Target, a SET domain-containing protein from Pseudorhodoplanes: MAKAFRRPYRVGRSRTGLGGFATREIQKNELIDTYRGQMIDSKTADERDNRYMFEVNSRWTIDGSNRRNLARYFNHSCRPNAESDVKGHTVIIKARKKIQPGEEIVYDYGKDYFDIFLKPVGCKCDKCLEKRAAERAEKRAAAAGKKPTVKRGKVAGAKKAAPKKTKAVGAKKKKTTKKRK
Starting binder, a 68-residue minibinder: MRRMTLPTFERLLAEDKPGPHGRGSPRNMLRLFRRALRRYADYRFLPDVIAAARRRYRRILRRVRASQ

Computed backbone of the complex, before any changes:
């Protein structure tokens, strides 16, 4: 029996549900995984009710709903460390830069996806959260009549309040996992 | 009984699409949007939510046509 590919990551909890997390250092341009599933015609894919279709071209789509396709859990980030690519009829995910153990593997889903699905509620990737926290800190300092980061050690009294209430989440994204039917 | 308000719709739409779907192709976005609408079909959508959903759907459709 052929030796199985050993994934350099494990599925774990992220802010939005599940994500992939490096279990060792991954080098720039290293293959992380392939997007696994049955290659089907795109018309058939339009008829199936799952969220893991990966379009290869106008004619062919991979149905990635199989549980062995752990690559389906990689989340979006505006500061990606990975990217997807289509090589012939294979979809690969590879590192864009070195990834350290424990880092979440993330890639950019694209501007249209961002604008339509993420922007209206506020993207929850690390870059966007940091940006909003910095903006809130500046606004708070300005309202108090104080220059932001007058010194270093204090930033923080206000601590970027670690978007403590990314309220937008209210509902528990986890629910989506029960759509088994 | 169950109402779909605009803030709730936007949040649920964003949360119902976790994970990768290729390069964010317009066709895949259309699939995801239709799936979300079916999943919440038994909610009562208020008029402003219906308007927002239609606007979002038409935007996706334009991208699909432009990608062909």
């Amino acid at each position: 029996m052929a030796k199985a590919f050993r994934r350099p990551y494990r599925v774990g909890r992220s802010r939005t549900g599940l994500g992939g997390f490096a279990t060792r250092e991954i080098q720039k341009n290293e293959l992380i995984d392939t997007y696994r599933g049955q290659m089907i015609d795109s018309k058939t894919a339009d008829e199936r009710d799952n969220r893991y279709m990966f379009e290869v071209n106008s004619r062919w789509t991979i149905d990635g709903s199989n549980r062995r396709n752990l690559a389906r859990y990689f989340n979006h980030s505006c500061r990606p460390n990975a990217e997807s690519d289509v090589k012939g009829h294979t979809v690969i995910i590879k590192a864009r830069k070195k990834i350290q153990p424990g880092e979440e593997i993330v890639y950019d889903y694209g501007k249209d996806y961002f604008d339509i699905f993420l922007k209206p509620v506020g993207c929850k990737c690390d870059k966007c959260l940091e940006k909003r926290a910095a903006e809130r800190a500046e606004k708070r300092a300005a309202a108090a009549g104080k220059k932001p980061t007058v010194k270093r050690g204090k930033v923080a009294g206000a601590k970027k309040a670690a978007p403590k209430k990314t309220k937008a989440v209210g509902a528990k994204k986890k629910k989506t996992t029960k759509k088994r039917k | 009984m169950r109402r779909m308000t605009l803030p709730t719709f936007e949040r649920l739409l964003a949360e119902d699409k976790p994970g990768p779907h290729g390069r964010g192709s317009p066709r895949n976005m259309l699939r995801l949007f239709r799936r979300a609408l079916r999943r919440y079909a038994d909610y009562r959508f208020l008029p402003d939510v219906i308007a927002a959903a239609r606007r979002r759907y038409r935007r996706i459709l334009r991208r699909v046509r432009a990608s062909q």

SET domains are best known as protein lysine methyltransferases. The site combined a strand, Met53 to Glu55, with a polar stretch bearing Asp46, Asp49 and Arg51, a group of tyrosines including Tyr109 and Tyr113, and an apolar patch around Ile116 and Phe117. The binder was modelled as three helices. Helix 2 lay centrally, its Arg31 and Arg35 paired with target Asp46 and Asp49, while helices 1 and 3 flanked the apolar patch. No laboratory test was made: the structures, and every effect on binding, are a model's predictions. Each design was compared with the working design, the best found up to that point.

## Design 1: p.Asn28Leu

Asn28, on helix 2 of the binder, packed against target Met53 and used its side chain to hydrogen-bond that residue's backbone. Leucine is of similar size but apolar. The replacement was inferior by the score, and Asn28 was retained. The model gave no reliable placement for Leu28. The likely reason is that leucine cannot form the hydrogen bond.

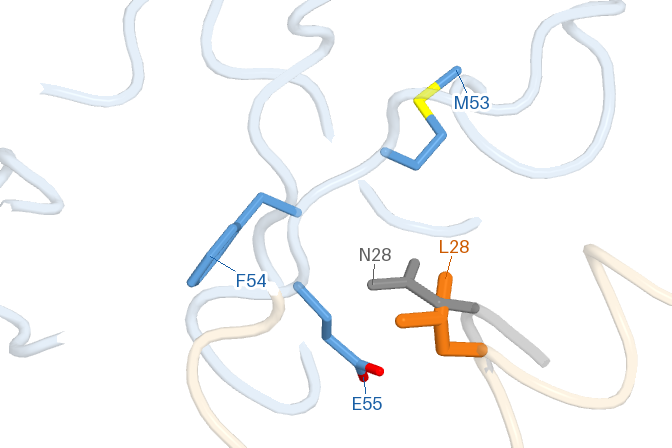
Close-up of p.Asn28Leu beside target residues Met53, Phe54 and Glu55, with the old side chain in gray, the new one in orange and the target's residues in blue. Here and below, any dashes link polar atoms that lie close in one sampled model; the text counts only contacts that most of the models share.

## Design 2: p.Asn28Ser

The same position was given serine, which is polar like asparagine but shorter. The contact at stake was again the one with the backbone of Met53. This design was far inferior by the score, and the working design was unchanged. Ser28 could not be placed with confidence either. Its side chain may have been too short to replace asparagine's contacts.

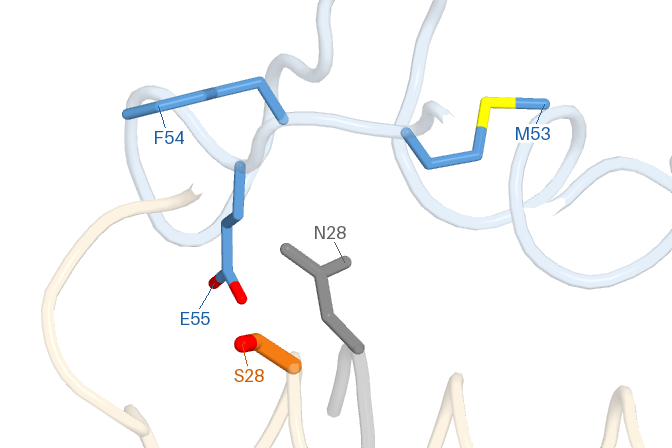
Close-up of p.Asn28Ser with target residues Met53, Phe54 and Glu55.

## Design 3: p.Arg63Leu

Arg63, on helix 3, packed on target Asp112 and formed a salt bridge with it. Leucine removed the charge. The design was superior by the score and became the working design. Leu63 still packed on Asp112, though without the salt bridge, and Pro20 of the binder no longer packed on Tyr73. These contacts do not explain the gain.

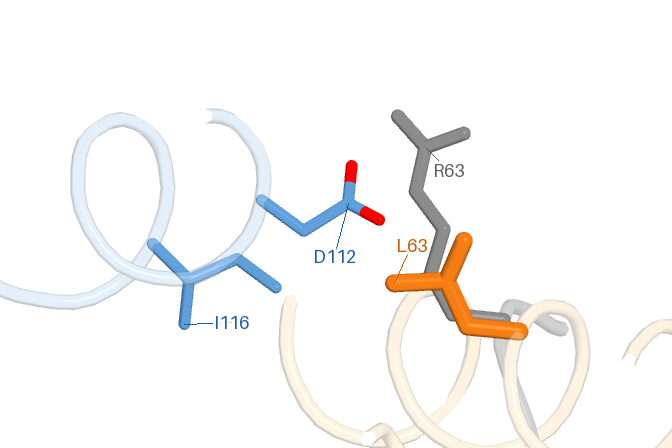
Close-up of p.Arg63Leu with target residues Asp112 and Ile116.

## Design 4: p.Arg31Met

Arg31, on helix 2, formed a salt bridge with target Asp46, hydrogen-bonded the backbone of Ser42, and packed on Ala45, Asp46 and Met53. Methionine is long but uncharged. By the score the replacement was far inferior, so Arg31 stayed. No dependable pose emerged for Met31. Loss of the positive charge facing Asp46 probably contributed.

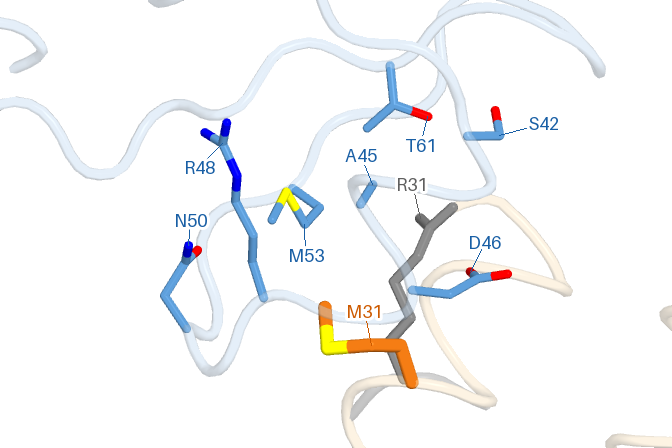
Close-up of p.Arg31Met, laid onto the earlier design's pose, with target residues including Ser42, Ala45, Asp46 and Met53.

## Design 5: p.Arg31Ala, p.Phe33Tyr and p.Ile60Ala

Three replacements were made together. Arg31 held the contacts just described, Phe33 on helix 2 packed on target Phe117, and Ile60 on helix 3 packed on Ile116. The combination was far inferior by the score and was set aside. The modelled positions were too uncertain to interpret. Alanine at 31 removed both charge and length, a plausible cause, but the three effects cannot be separated.

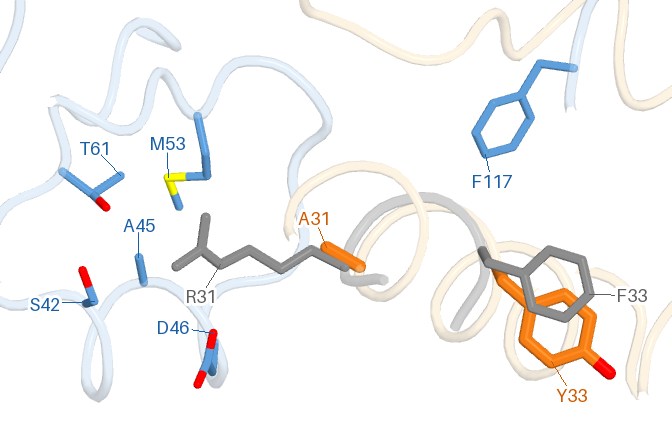
Close-up of p.Arg31Ala and p.Phe33Tyr, laid onto the earlier design's pose, with target residues including Asp46, Met53 and Phe117.

## Design 6: p.Asp16Tyr, p.Ser25His and p.Arg31Tyr

Asp16 and Ser25 lay in the loop between helices 1 and 2. Asp16 formed a salt bridge with target Arg51, Ser25 packed on and hydrogen-bonded Glu55, and Arg31 was again paired with Asp46. The triple replacement proved far inferior by the score, leaving the working design as it was. None of the new side chains had a trustworthy placement. Two charged partners of the target had lost their opposite charges, which may have mattered, though no single replacement can be blamed.

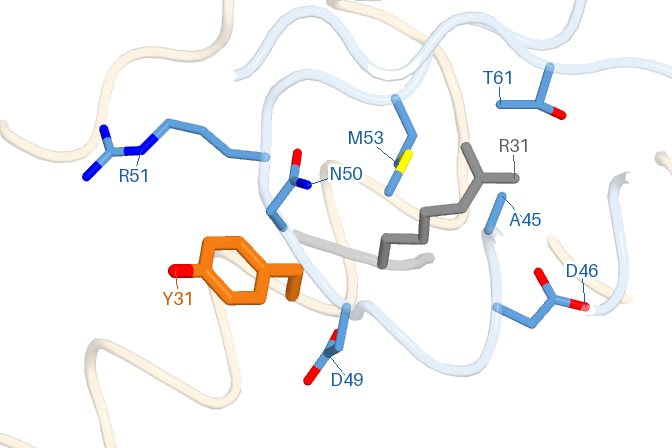
Close-up of p.Arg31Tyr with target residues including Ala45, Asp46, Asp49 and Met53.

## Design 7: p.Leu13Asn, p.Lys17Leu and p.Leu63Phe

Leu13, on helix 1, packed on target Phe117. Lys17, in the loop after it, packed on Arg51, and Leu63 packed on Asp112. With all three replaced, the design was far inferior by the score and was not carried forward. Its contacts could not be read reliably. Polar Asn13 was probably a poor match for the Phe117 surface, but the share of each replacement remains unknown.

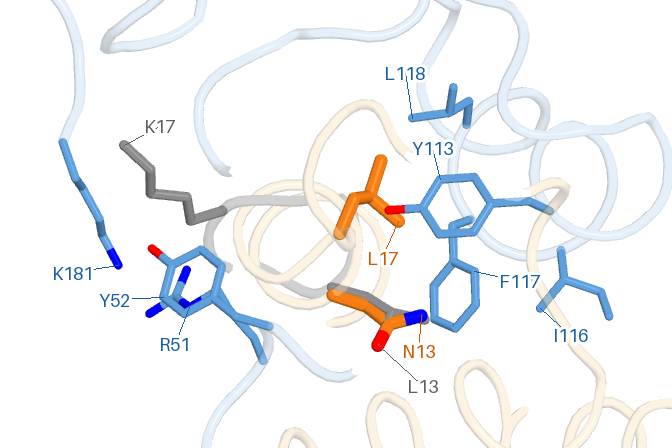
Close-up of p.Lys17Leu and p.Leu13Asn, laid onto the earlier design's pose, with target residues including Arg51, Tyr113 and Phe117.

## Design 8: p.Leu32Arg

Leu32, on helix 2, packed on target Arg51. Arginine put a positive charge at this position. The result was inferior by the score, and Leu32 was kept. Arg32 made only marginal contact with Tyr113, while His21 of the binder gained packing on Tyr109. Repulsion between Arg32 and Arg51 may explain the lost packing.

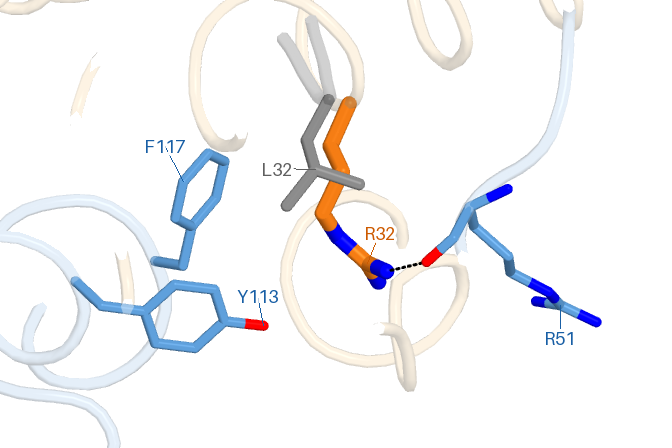
Close-up of p.Leu32Arg with target residues Arg51, Tyr113 and Phe117.

## Design 9: p.Lys17Glu

Lys17 packed on target Arg51 from the loop, despite their like charges. Glutamate reversed the charge at this position. The design was inferior by the score, and Lys17 remained. Glu17 packed on Tyr113 instead of Arg51. An acidic residue might have been expected to suit Arg51, so the contacts leave the result unexplained.

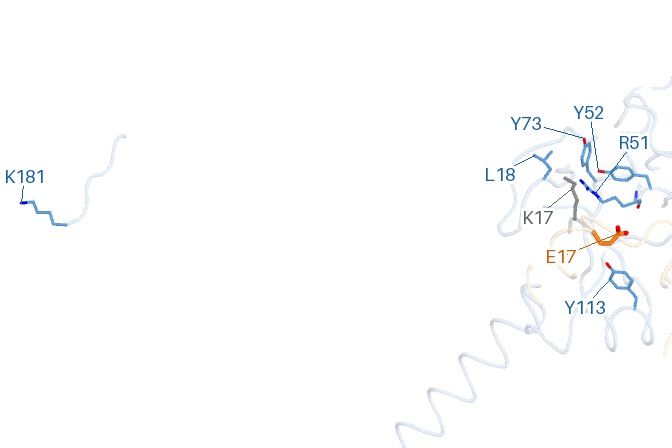
Close-up of p.Lys17Glu with target residues including Arg51, Tyr73 and Tyr113.

## Design 10: p.Ala14Val, p.Glu15Pro and p.Arg35Lys

Ala14 and Glu15, on helix 1, were at most marginal contacts, the first near target Phe117 and Val121, the second near Arg51. Arg35, on helix 2, formed a salt bridge with Asp49 and packed on Asp49, Asn50 and Arg51. This set was far inferior by the score, and the working design stood. The model offered no firm pose for the new residues. Proline tends to disrupt helices and may have disturbed helix 1, but nothing here isolates it.

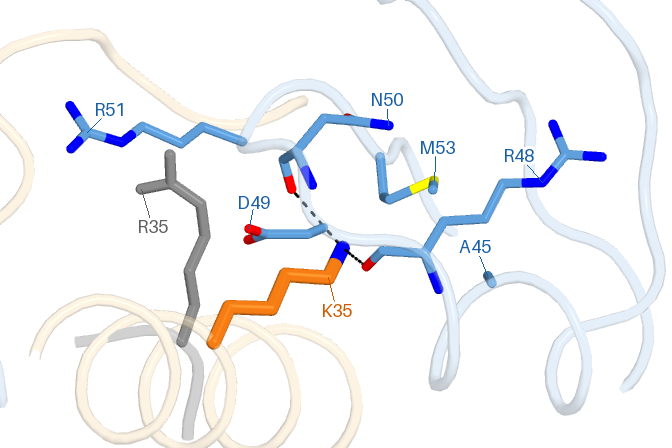
Close-up of p.Arg35Lys with target residues including Asp49, Asn50 and Arg51.

## Design 11: p.Arg23Gly, p.Asn28Asp and p.Arg56Lys

Arg23, in the loop, scarcely met target Tyr109. Asn28 held its contacts with Met53, and Arg56 on helix 3 packed on Ile116 and hydrogen-bonded its backbone. Together the replacements were far superior by the score, and all three entered the working design.

The binder shifted on the target. Gly23 formed a backbone-to-backbone hydrogen bond with Met53. Asp28 packed on Phe54 and Glu55 and hydrogen-bonded the backbone of Glu55, although the two acidic side chains lay close. Lys56 kept the contacts of Arg56. Elsewhere, Arg27 gained packing on Glu55 and a hydrogen bond to the backbone of Ser58, Arg31 gained one to Thr61, and Gly24 lost its backbone bond with Tyr109. The added polar contacts probably helped, but the gain belongs to the set.

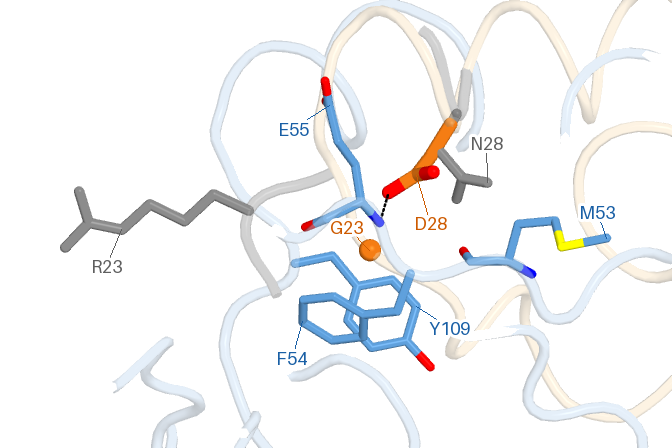
Close-up of p.Asn28Asp and p.Arg23Gly with target residues Met53, Phe54, Glu55 and Tyr109.

## Design 12: p.Arg34Trp, p.Lys56Gln and p.Leu63Asn

Arg34, on helix 2, had no lasting contact with the target. Lys56 packed on Ile116 and hydrogen-bonded its backbone, and Leu63 packed on Asp112. The combined design was far inferior by the score and was dropped. No new contact could be assigned with confidence, and the cause cannot be traced to any one replacement.

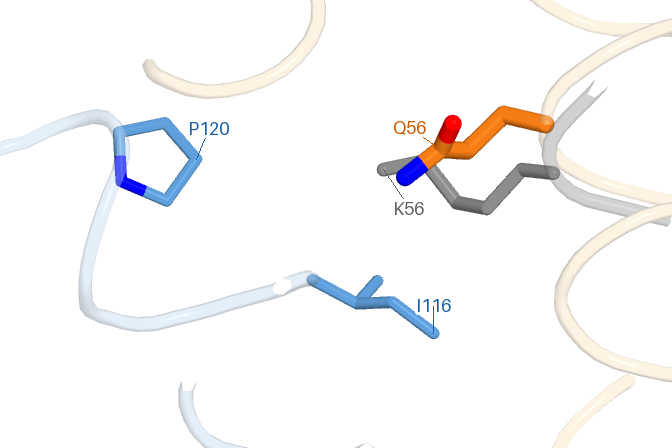
Close-up of p.Lys56Gln with target residues Ile116 and Pro120.

## Design 13: p.Ile60Phe

Ile60, on helix 3, packed on target Ile116. Phenylalanine kept the position apolar but made it larger and aromatic. It was inferior by the score, and Ile60 was retained. Phe60 packed on both Ile116 and Phe117, and Arg59 gained a salt bridge with Asp112, yet Met29 lost its packing on Ile116. The bulkier ring may have crowded Met29 out.

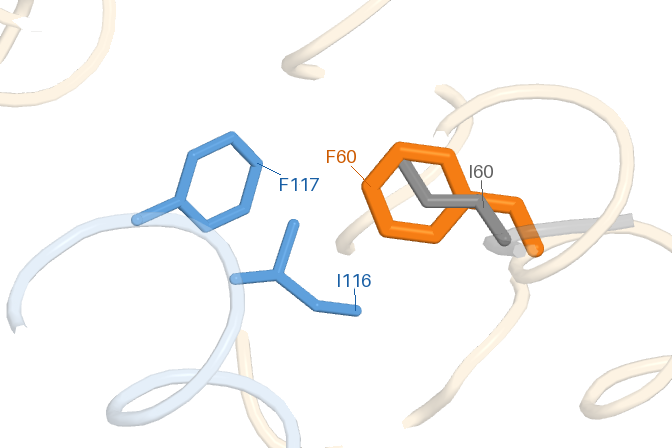
Close-up of p.Ile60Phe with target residues Ile116 and Phe117.

## Design 14: p.Ile60Asp

Here the same isoleucine, still packed on Ile116, gave way to a smaller, charged aspartate. The design was far inferior by the score and the working design did not change. Asp60 had no credible placement. A negative charge was probably unsuited to the apolar surface of Ile116.

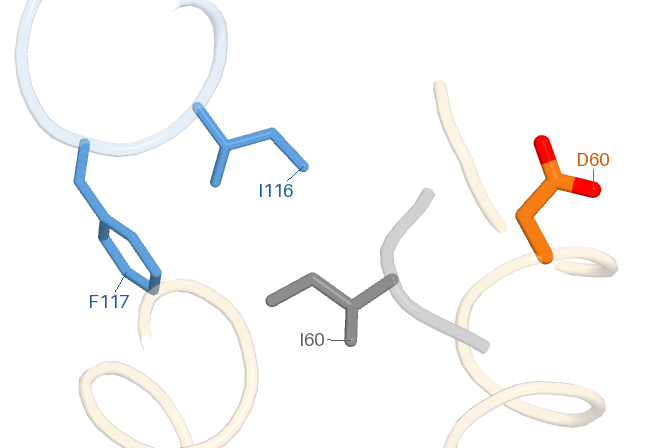
Close-up of p.Ile60Asp, laid onto the earlier design's pose, with target residues Ile116 and Phe117.

## Design 15: p.Asp16Glu, p.Ser25Asp and p.Asp28Gln

Asp16 formed a salt bridge with target Arg51, Ser25 packed on and hydrogen-bonded Glu55, and Asp28 held Phe54 and the backbone of Glu55. The triple replacement was inferior by the score and was not adopted.

The pose moved again. Glu16 kept the salt bridge and added a hydrogen bond from its backbone to Tyr113, and Gln28 kept the contacts of Asp28. Asp25, however, had no stable contact, and Arg27 lost its salt bridge with Asp46 and its packing on Ser42 and Glu55. Lys17 and Pro18 gained contacts with Asn75 and with Tyr109 and Tyr113, respectively. Repulsion between Asp25 and Glu55 is a likely factor, though the replacements were not tested apart.

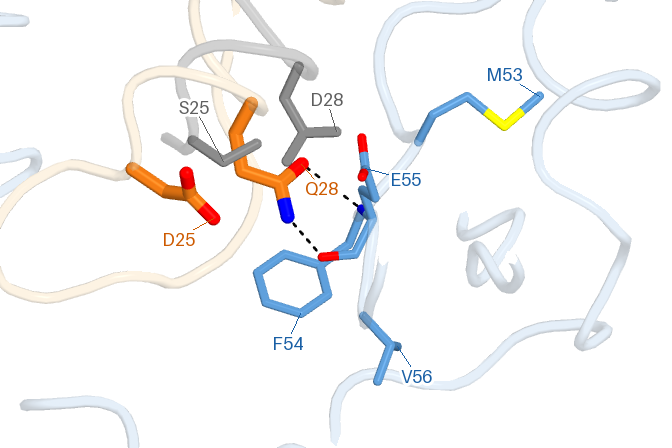
Close-up of p.Asp28Gln and p.Ser25Asp with target residues Met53, Phe54, Glu55 and Val56.

## The best design overall

Design 11 remained the best. It carried p.Arg23Gly, p.Asn28Asp, p.Arg56Lys and p.Arg63Leu, and was far superior to the starting design by the score.

Final binder: MRRMTLPTFERLLAEDKPGPHGGGSPRDMLRLFRRALRRYADYRFLPDVIAAARRKYRRILRLVRASQ

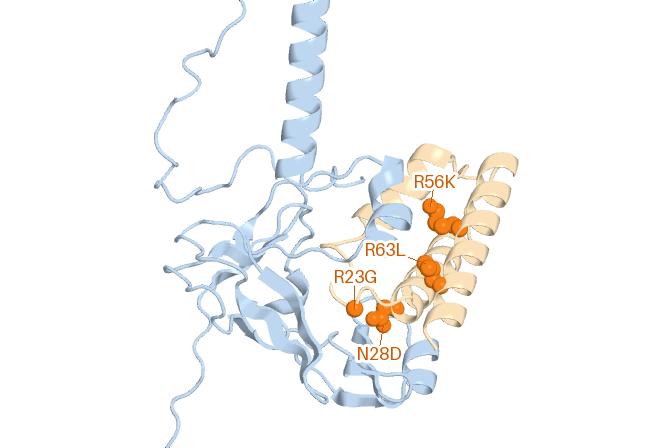
The whole final complex, with the target in pale blue, the binder in pale orange and the side chains that differ from the start as orange spheres.

## What the target wants from a binder

The predictions favored a helix 2 that met the target's acidic residues with arginine. Position 31 was the clearest case: methionine alone was far inferior there, and alanine and tyrosine failed in company. Arg35 and Arg38 faced Asp49, but position 35 was varied only within a set.

Against the strand from Met53 to Glu55, position 28 favored a polar side chain long enough to reach the backbone. Leucine and serine each lost ground; aspartate came with the largest gain, though alongside other replacements. Ser25 suited Glu55, and an acid there is best avoided, with the caution that it was tried only in combination.

Facing Ile116 and Phe117, the predictions favored apolar residues of moderate size. Ile60 outscored both phenylalanine and, by a wide margin, aspartate. Leu13 and Phe33 fitted the same pattern without being tested singly. Leu32 was preferred to arginine beside Arg51, and Lys17 to glutamate, the latter for no evident reason. At position 63 leucine outscored arginine despite the lost salt bridge, a reminder that a visible charge pair does not guarantee a better predicted binder.